The target is an SH3 domain-containing protein from Photobacterium ganghwense.

Target sequence: MKLYKVTRQHRSEYPHPIHFAKGATLFVGEEYQGQEEWHNWFYCRTEDGAAGWVPEQIFKRITNDTAIALKSYTARELNVDEGDTLYGSTRMNGWIWCEFPNCSNKVETSGWVPIDNLTDACTLTQC

Starting nanobody, numbered sequentially along the chain: EVQLVESGGGLVQAGGSLRLSCAASGSSLWRFPMGWYRQAPGKQRVVVASIGYDGYIDYSNSVKGRFTISRDNAKNTVYLQMNSLKPEDTAVYYCWLKLFRNFKYWGQGTQVTVSS

This is the structural model for those sequences.
Amino acid sequence: MKLYKVTRQHRSEYPHPIHFAKGATLFVGEEYQGQEEWHNWFYCRTEDGAAGWVPEQIFKRITNDTAIALKSYTARELNVDEGDTLYGSTRMNGWIWCEFPNCSNKVETSGWVPIDNLTDACTLTQC
Amino acid sequence: EVQLVESGGGLVQAGGSLRLSCAASGSSLWRFPMGWYRQAPGKQRVVVASIGYDGYIDYSNSVKGRFTISRDNAKNTVYLQMNSLKPEDTAVYYCWLKLFRNFKYWGQGTQVTVSS
């Protein structure tokens, strides 16, 4: 886990991202085949009806059309302002999973933030 | 590559209506969210409405009940029906399409001007 400083604000533009817990049943649709060479992403749907693109490494197929989530996953993005300090952990496809250090007062306290909006912070600060 | 082309903007009197269209072209405009944002003179860009491929819709509070977003997936086109327009709706309206977490496509914008 590493400390980051936000250098430019970020705002989510799609408020209803797919999310699910480890072990959830997924209905797996088509693979993305766009020219951007983003292979191994599949359009999935959860049992409660949420839908979105999911990397293949997140799930294990049971049938051609169904799978079990190997990991908890969400496409949720975190709204951040310039100057915010965040803990960052997993990097994926140009984004970092981040958390606010003091999360009790925010509606959303964690989510993906673009790497380009962040810089390394050298200060180790306890939450 | 994806291109977005907005149309339907213009000058309208308060209380009037406009319908914006945004045609997306290119390969693989697949199951990604699309939407509109606007930028008024001297202000920051704000999201107006969004629509998922499967029809899930969200609006900003300032336009709920007056604006309607819809989507024709076969034509890769998103529409914004704007009714009961107010002078504060004056802005450049931009269509967007959000691919994965790193890429967004934007149109050139279409001007909407609401006179009193």

Every structure and binding effect described here is computed rather than measured.

## Design 1: Positions 32, 98 and 100

Problem: What does Phe32Leu + Lys98Arg + Phe100Ile do to the starting nanobody?

Solution: It is predicted to bind better and becomes the parent, the design that mutations build on until another surpasses it. A defined pose appears where the start had no reliable one. In CDR3, Arg98 forms salt bridges with target Glu13 and Glu77 and lies against Glu13, Tyr14 and Trp95. Ile100 nestles among target Tyr32, Trp41 and Trp53, while Leu32 in CDR1 meets the same tyrosine. Matched charges and hydrophobic packing plausibly help, but no single mutation can take the credit.

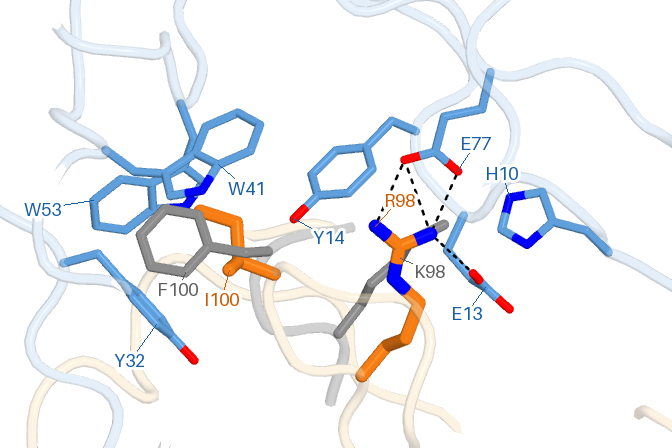
Phe100Ile and Lys98Arg, with old side chains gray, new ones orange, and target residues including Glu13, Tyr32, Trp53 and Glu77 blue. The close-ups each come from a single predicted structure, whose polar contacts are dashed; only those that persist from model to model count as bonds in the text.

## Design 2: Positions 31 and 99

Problem: How does the binder fare with two beta-branched residues, Arg31Thr + Leu99Ile?

Solution: Predicted binding is weaker. Arg31 in CDR1 pairs with target Glu30, rests on Tyr43 and Trp53, and hydrogen-bonds to Trp53 through its backbone. Thr31 keeps only the Tyr43 contact. Those losses probably outweigh both relief from the like charge of target Arg45 and the firmer contact of CDR3's Ile99 with target Tyr32.

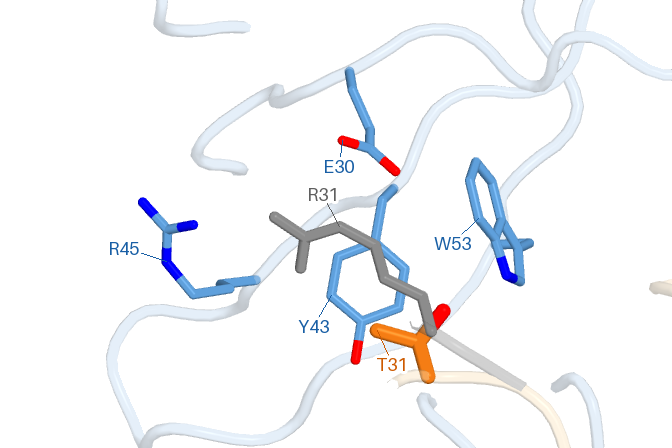
Arg31Thr beside target Glu30, Tyr43, Arg45 and Trp53.

## Design 3: Position 33

Problem: What follows from Pro33Ile alone, in CDR1?

Solution: The design is predicted to bind worse. Isoleucine touches target Glu13 and Tyr14 as proline did, but CDR3 suffers: Arg101 loses its salt bridge to target Asp116, and Asn102 parts from target His10 and Asn117. Proline's rigid ring may help position the binder as a whole.

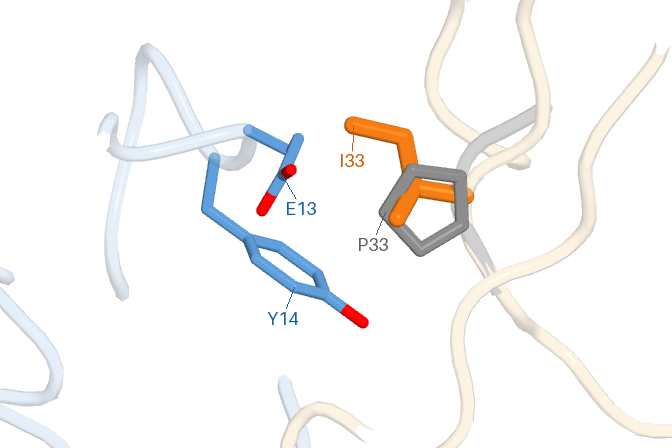
Pro33Ile with target Glu13 and Tyr14.

## Design 4: Positions 56 and 99

Problem: Does Tyr56Ile + Leu99Met help or hurt?

Solution: The pair is predicted to be damaging. In CDR2, Ile56 retains tyrosine's partners, target Pro15 and His16. Met99 settles against target Tyr32, Gly34 and Glu36, a patch that leucine only grazed. These contacts do not explain the decline.

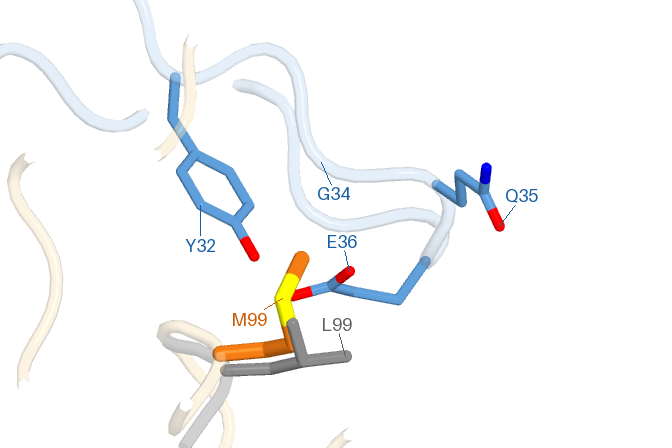
Leu99Met near target Tyr32, Gly34, Gln35 and Glu36.

## Design 5: Positions 31, 56 and 103

Problem: What if each CDR changes, through Arg31Ile + Tyr56Val + Phe103Tyr?

Solution: Predicted binding weakens, and the binder can no longer be placed reliably. Isoleucine cannot reproduce Arg31's salt bridge to target Glu30, and valine offers less surface to target Pro15 and His16. Either could matter, as could the change at binder Phe103, although it had no lasting target contact.

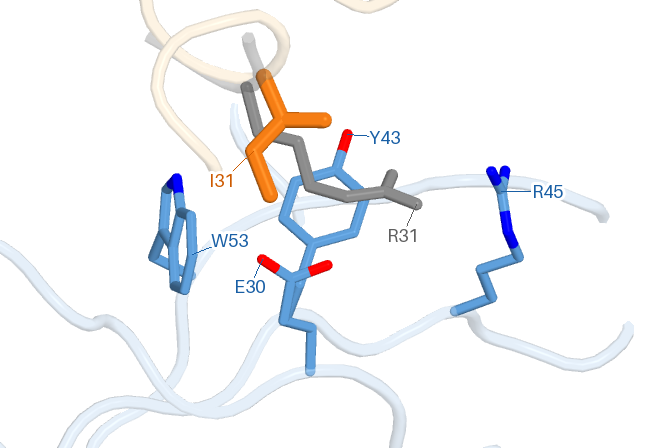
Arg31Ile with target Glu30, Tyr43, Arg45 and Trp53.

## Design 6: Positions 31, 102 and 103

Problem: Where does Arg31Asn + Asn102Phe + Phe103Asn leave the binder?

Solution: It is predicted to bind worse than the parent, and its pose is uncertain. The charge facing target Glu30 disappears again. In CDR3, Asn102 lay against target His10 and Pro114 and hydrogen-bonded to Asn117, a bond that a phenyl ring cannot supply. The three effects cannot be separated.

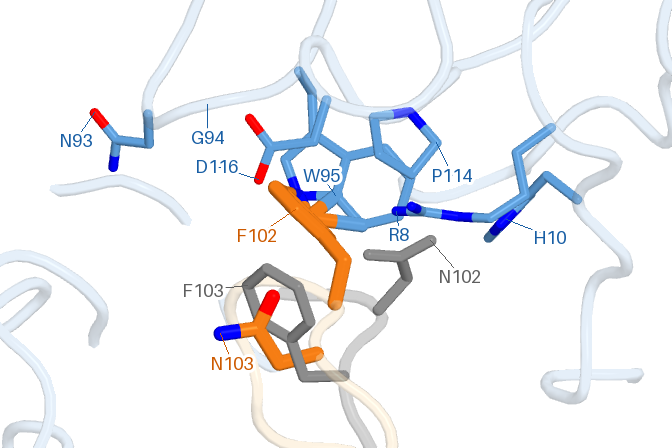
Asn102Phe and Phe103Asn near target His10, Trp95, Pro114 and Asp116.

## Design 7: Positions 33 and 56

Problem: How does the target receive two more arginines, Pro33Arg + Tyr56Arg?

Solution: Predicted binding is far weaker, with no dependable pose. The replaced residues covered the target stretch from Glu13 to His16. Although Glu13 is acidic, long, flexible cations may be poor substitutes for the rings that sat there.

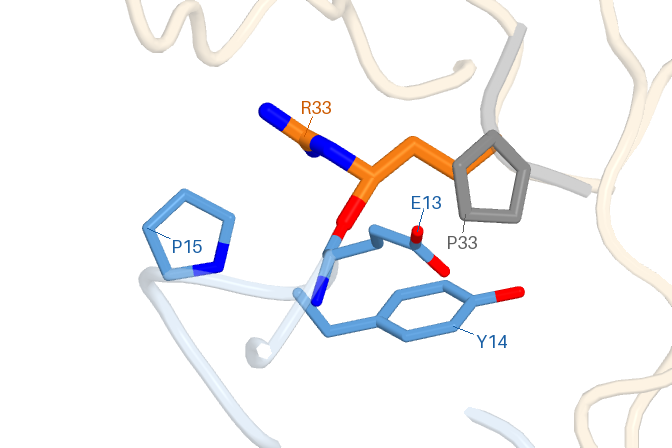
Pro33Arg beside target Glu13, Tyr14 and Pro15.

## Design 8: Positions 56 and 102

Problem: What comes of adding hydrophobic surface with Tyr56Trp + Asn102Ile?

Solution: This design is predicted to bind worse. Trp56 keeps target Pro15 and His16 and reaches Glu13, which binder Pro33 no longer touches. Ile102 meets target Trp95 and Pro114 but gives up His10 and the hydrogen bond to Asn117. The new contacts apparently fail to repay the lost ones.

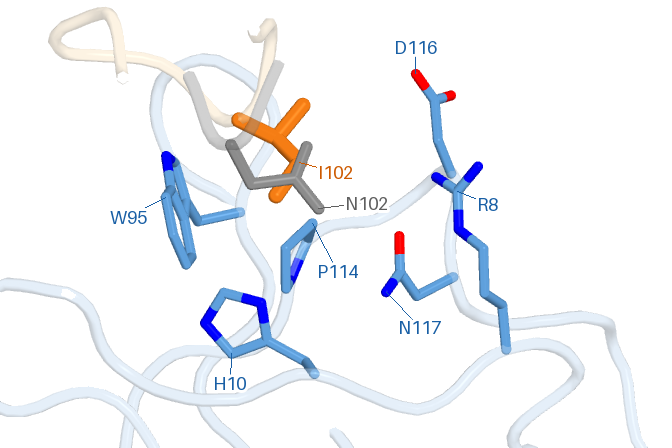
Asn102Ile among target His10, Trp95, Pro114 and Asn117.

## Design 9: Positions 31, 98 and 103

Problem: What should we expect from Arg31Tyr + Arg98Leu + Phe103Leu?

Solution: The combination is predicted to be severely damaging, and no convincing complex emerges. The two arginines supplied salt bridges to target Glu30, Glu13 and Glu77. Neutral replacements probably release CDR1 and CDR3 together.

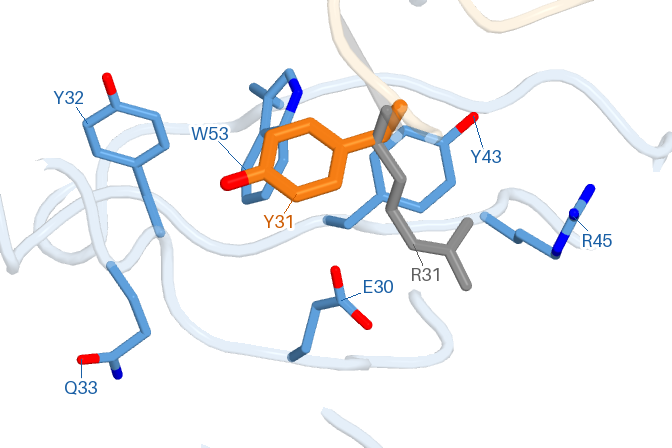
Arg31Tyr laid onto the parent's pose, near target Glu30, Tyr43, Arg45 and Trp53.

## Design 10: Positions 27, 33 and 102

Problem: How does Ser27Gly + Pro33Tyr + Asn102Leu compare with the parent?

Solution: It is predicted to bind much worse and finds no settled pose. Binder Ser27 had no consistent target contact, but adding glycine while removing proline may loosen CDR1. Leucine also lacks the amide with which Asn102 bonded to target Asn117.

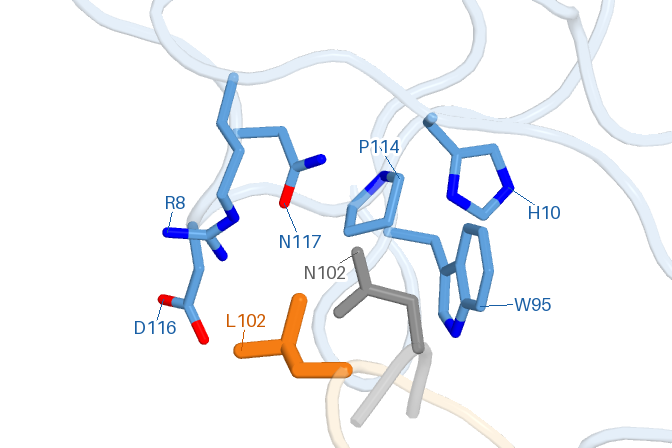
Asn102Leu laid onto the parent's pose, near target His10, Pro114 and Asn117.

## Design 11: Position 32

Problem: What happens when Leu32Ile exchanges one isomer for another?

Solution: Predicted binding is weaker, and the pose becomes unreliable. Binder Leu32 leaned on target Tyr32. Isoleucine is similarly hydrophobic but branches closer to the backbone, so shape is the likely cause, either at the contact or within CDR1.

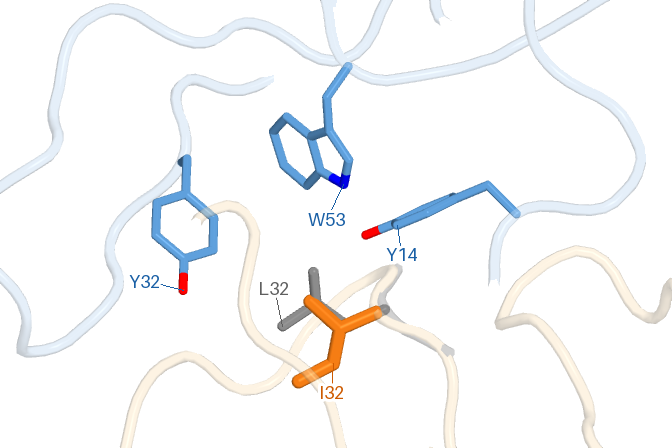
Leu32Ile with target Tyr14, Tyr32 and Trp53.

## Design 12: Positions 33, 98 and 104

Problem: What is the effect of Pro33Leu + Arg98His + Lys104His?

Solution: Far weaker binding is predicted, with no trustworthy placement. Arg98 and Lys104 in CDR3 both paired with target Glu13, and Arg98 also with Glu77. Histidine, shorter and mostly uncharged at neutral pH, probably cannot sustain these bridges. Losing the proline may add to the cost.

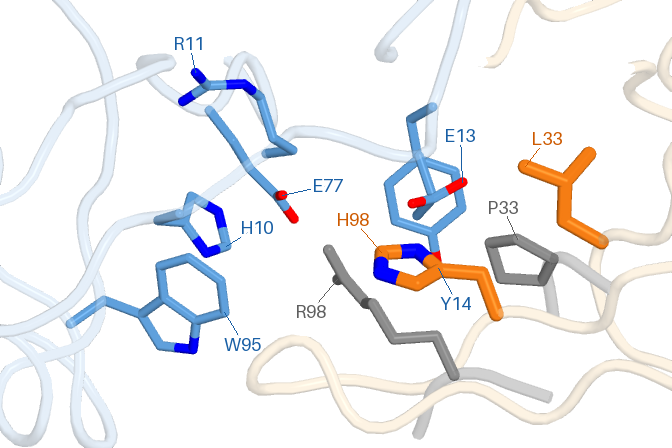
Arg98His and Pro33Leu near target Glu13, Tyr14, Glu77 and Trp95.

## Design 13: Positions 54 and 102

Problem: Asp54Glu + Asn102Ser lengthens one side chain and shortens another. What is the balance?

Solution: The pair is predicted to be advantageous and gives the new parent. Asp54 in CDR2 had no stable partner, whereas Glu54 forms a salt bridge with target Arg45, hydrogen-bonds to Tyr43 and touches Ala51. Ser102 keeps target Pro114 but loses His10 and Asn117. Glutamate's extra reach is a plausible explanation, though neither mutation is tested alone.

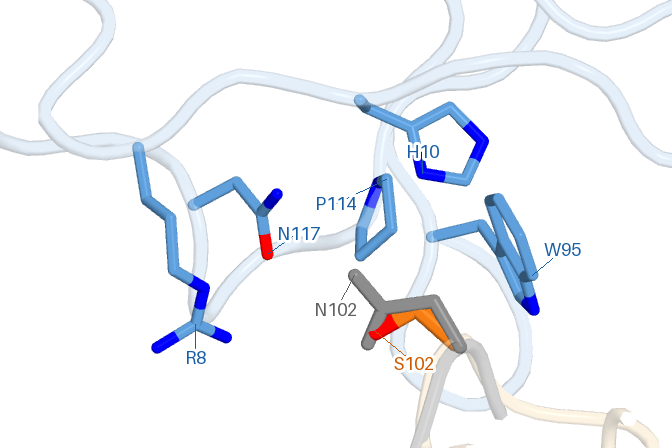
Asn102Ser beside target His10, Trp95, Pro114 and Asn117.

## Design 14: Position 56

Problem: What does removing a hydroxyl with Tyr56Phe do?

Solution: The mutation is predicted to be tolerated, with binding about unchanged, and the parent keeps its tyrosine. Both rings lie against target Pro15 and His16, which suggests that the hydroxyl contributes little.

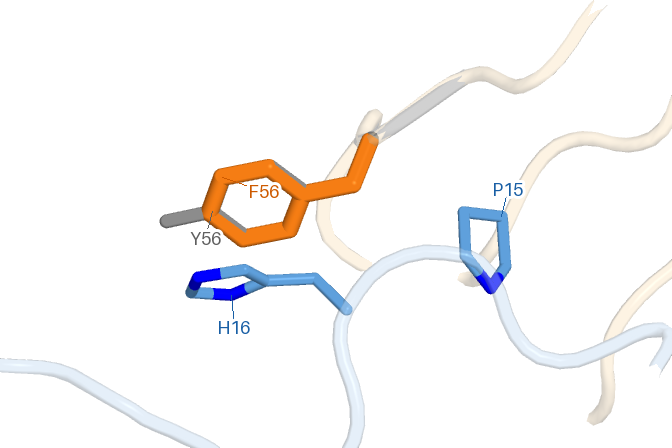
Tyr56Phe against target Pro15 and His16.

## Design 15: Position 33

Problem: How does Pro33Ile behave now that the parent carries Glu54 and Ser102?

Solution: Predicted binding is much weaker. Ile33 again contacts target Glu13 and Tyr14. Elsewhere, binder Glu54 gains packing against target Tyr43, while Ser102 leaves target Pro114. Such small shifts do not account for so large a drop, but both parents favor proline.

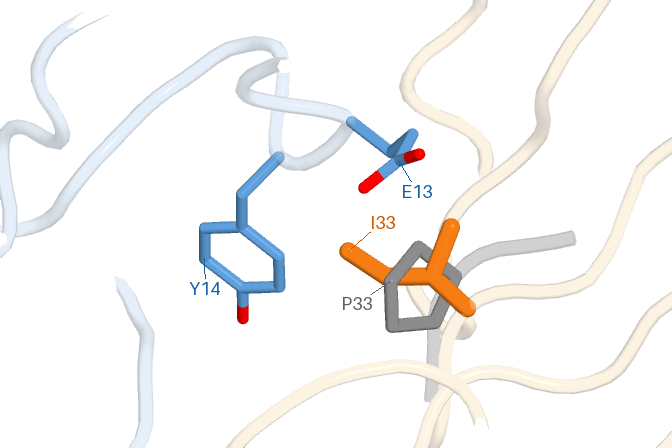
Pro33Ile next to target Glu13 and Tyr14.

## Design 16: Positions 30 and 56

Problem: Which way does Trp30Phe + Tyr56Arg move the design?

Solution: It is predicted to bind far worse, without a clear pose. Arginine may be ill suited to target Pro15 and His16, consistent with design 7. However, Trp30 could support CDR1 despite making no regular target contact, so the cause remains open.

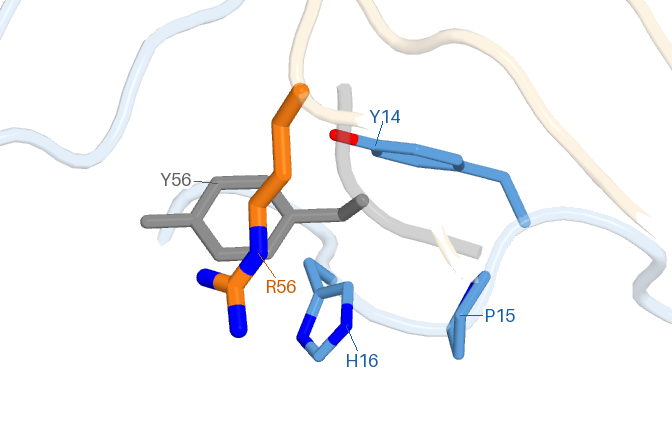
Tyr56Arg near target Tyr14, Pro15 and His16.

## Design 17: Position 29

Problem: What happens when Leu29Ser puts a small polar residue into CDR1?

Solution: Predicted binding is stronger, and this design becomes the parent. Leucine made no persistent contact. Ser29 fits against target Tyr32 and Trp53 and hydrogen-bonds to the backbone of target Gln33 through both its hydroxyl and its own backbone. Its small size probably lets the loop approach closely, outweighing the lost contact between binder Arg98 and target Trp95.

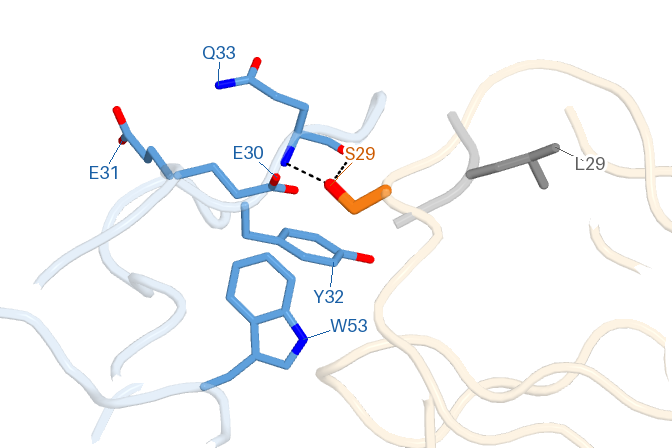
Leu29Ser, with the old binder laid onto the new pose, near target Tyr32, Gln33 and Trp53.

## Design 18: Positions 30, 52 and 101

Problem: What does Trp30Ile + Gly52Ser + Arg101Pro bring?

Solution: These mutations are predicted to be highly damaging and leave the pose unresolved. In CDR3, Arg101 lay along target Trp38 and Gly94, and proline both removes that reach and constrains the backbone. Gly52 in CDR2 just brushed target Pro15, where serine might crowd. Any of the three changes could be responsible.

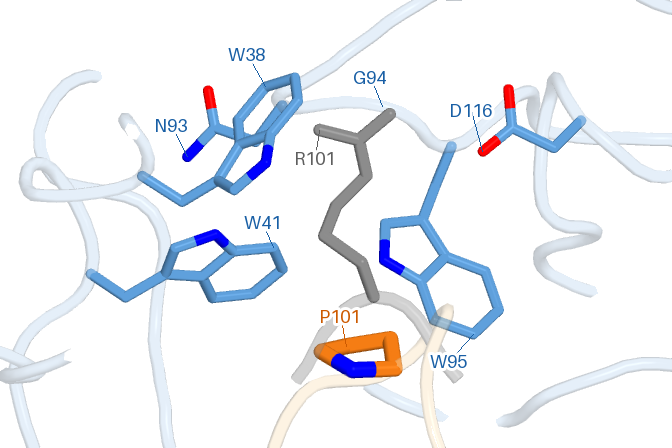
Arg101Pro laid onto the parent's pose, near target Trp38, Gly94 and Trp95.

## What this target wants

Design 17 is the best overall and is predicted to bind far better than the start. It carries Leu29Ser + Phe32Leu + Asp54Glu + Lys98Arg + Phe100Ile + Asn102Ser, and its interface is modelled with confidence.

Final sequence: EVQLVESGGGLVQAGGSLRLSCAASGSSSWRLPMGWYRQAPGKQRVVVASIGYEGYIDYSNSVKGRFTISRDNAKNTVYLQMNSLKPEDTAVYYCWLRLIRSFKYWGQGTQVTVSS

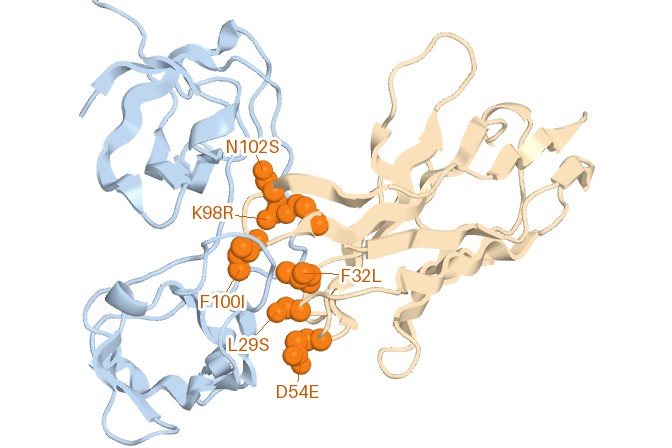
The final complex, with the target pale blue, the binder pale orange, and side chains that differ from the start as orange spheres.

The predictions favor long side chains of complementary charge: Arg98 for target Glu13 and Glu77, Lys104 for target Glu13, Arg31 for target Glu30, and Glu54 for target Arg45. They favor aliphatic Leu32 and Ile100 on the target's aromatic patch of Tyr32, Trp41 and Trp53, with a small hydrogen-bonding Ser29 beside the target's Gln33 backbone. Binder position 33 prefers proline against target Glu13 and Tyr14, while position 56 accepts tyrosine or phenylalanine beside target His16.

They argue against replacing Pro33 or moving the branch of Leu32, and against combinations that strip away the salt bridges or put arginine at position 56. Extra hydrophobic contact alone is no guarantee of stronger predicted binding, since this surface appears to reward reach, shape and matching charge.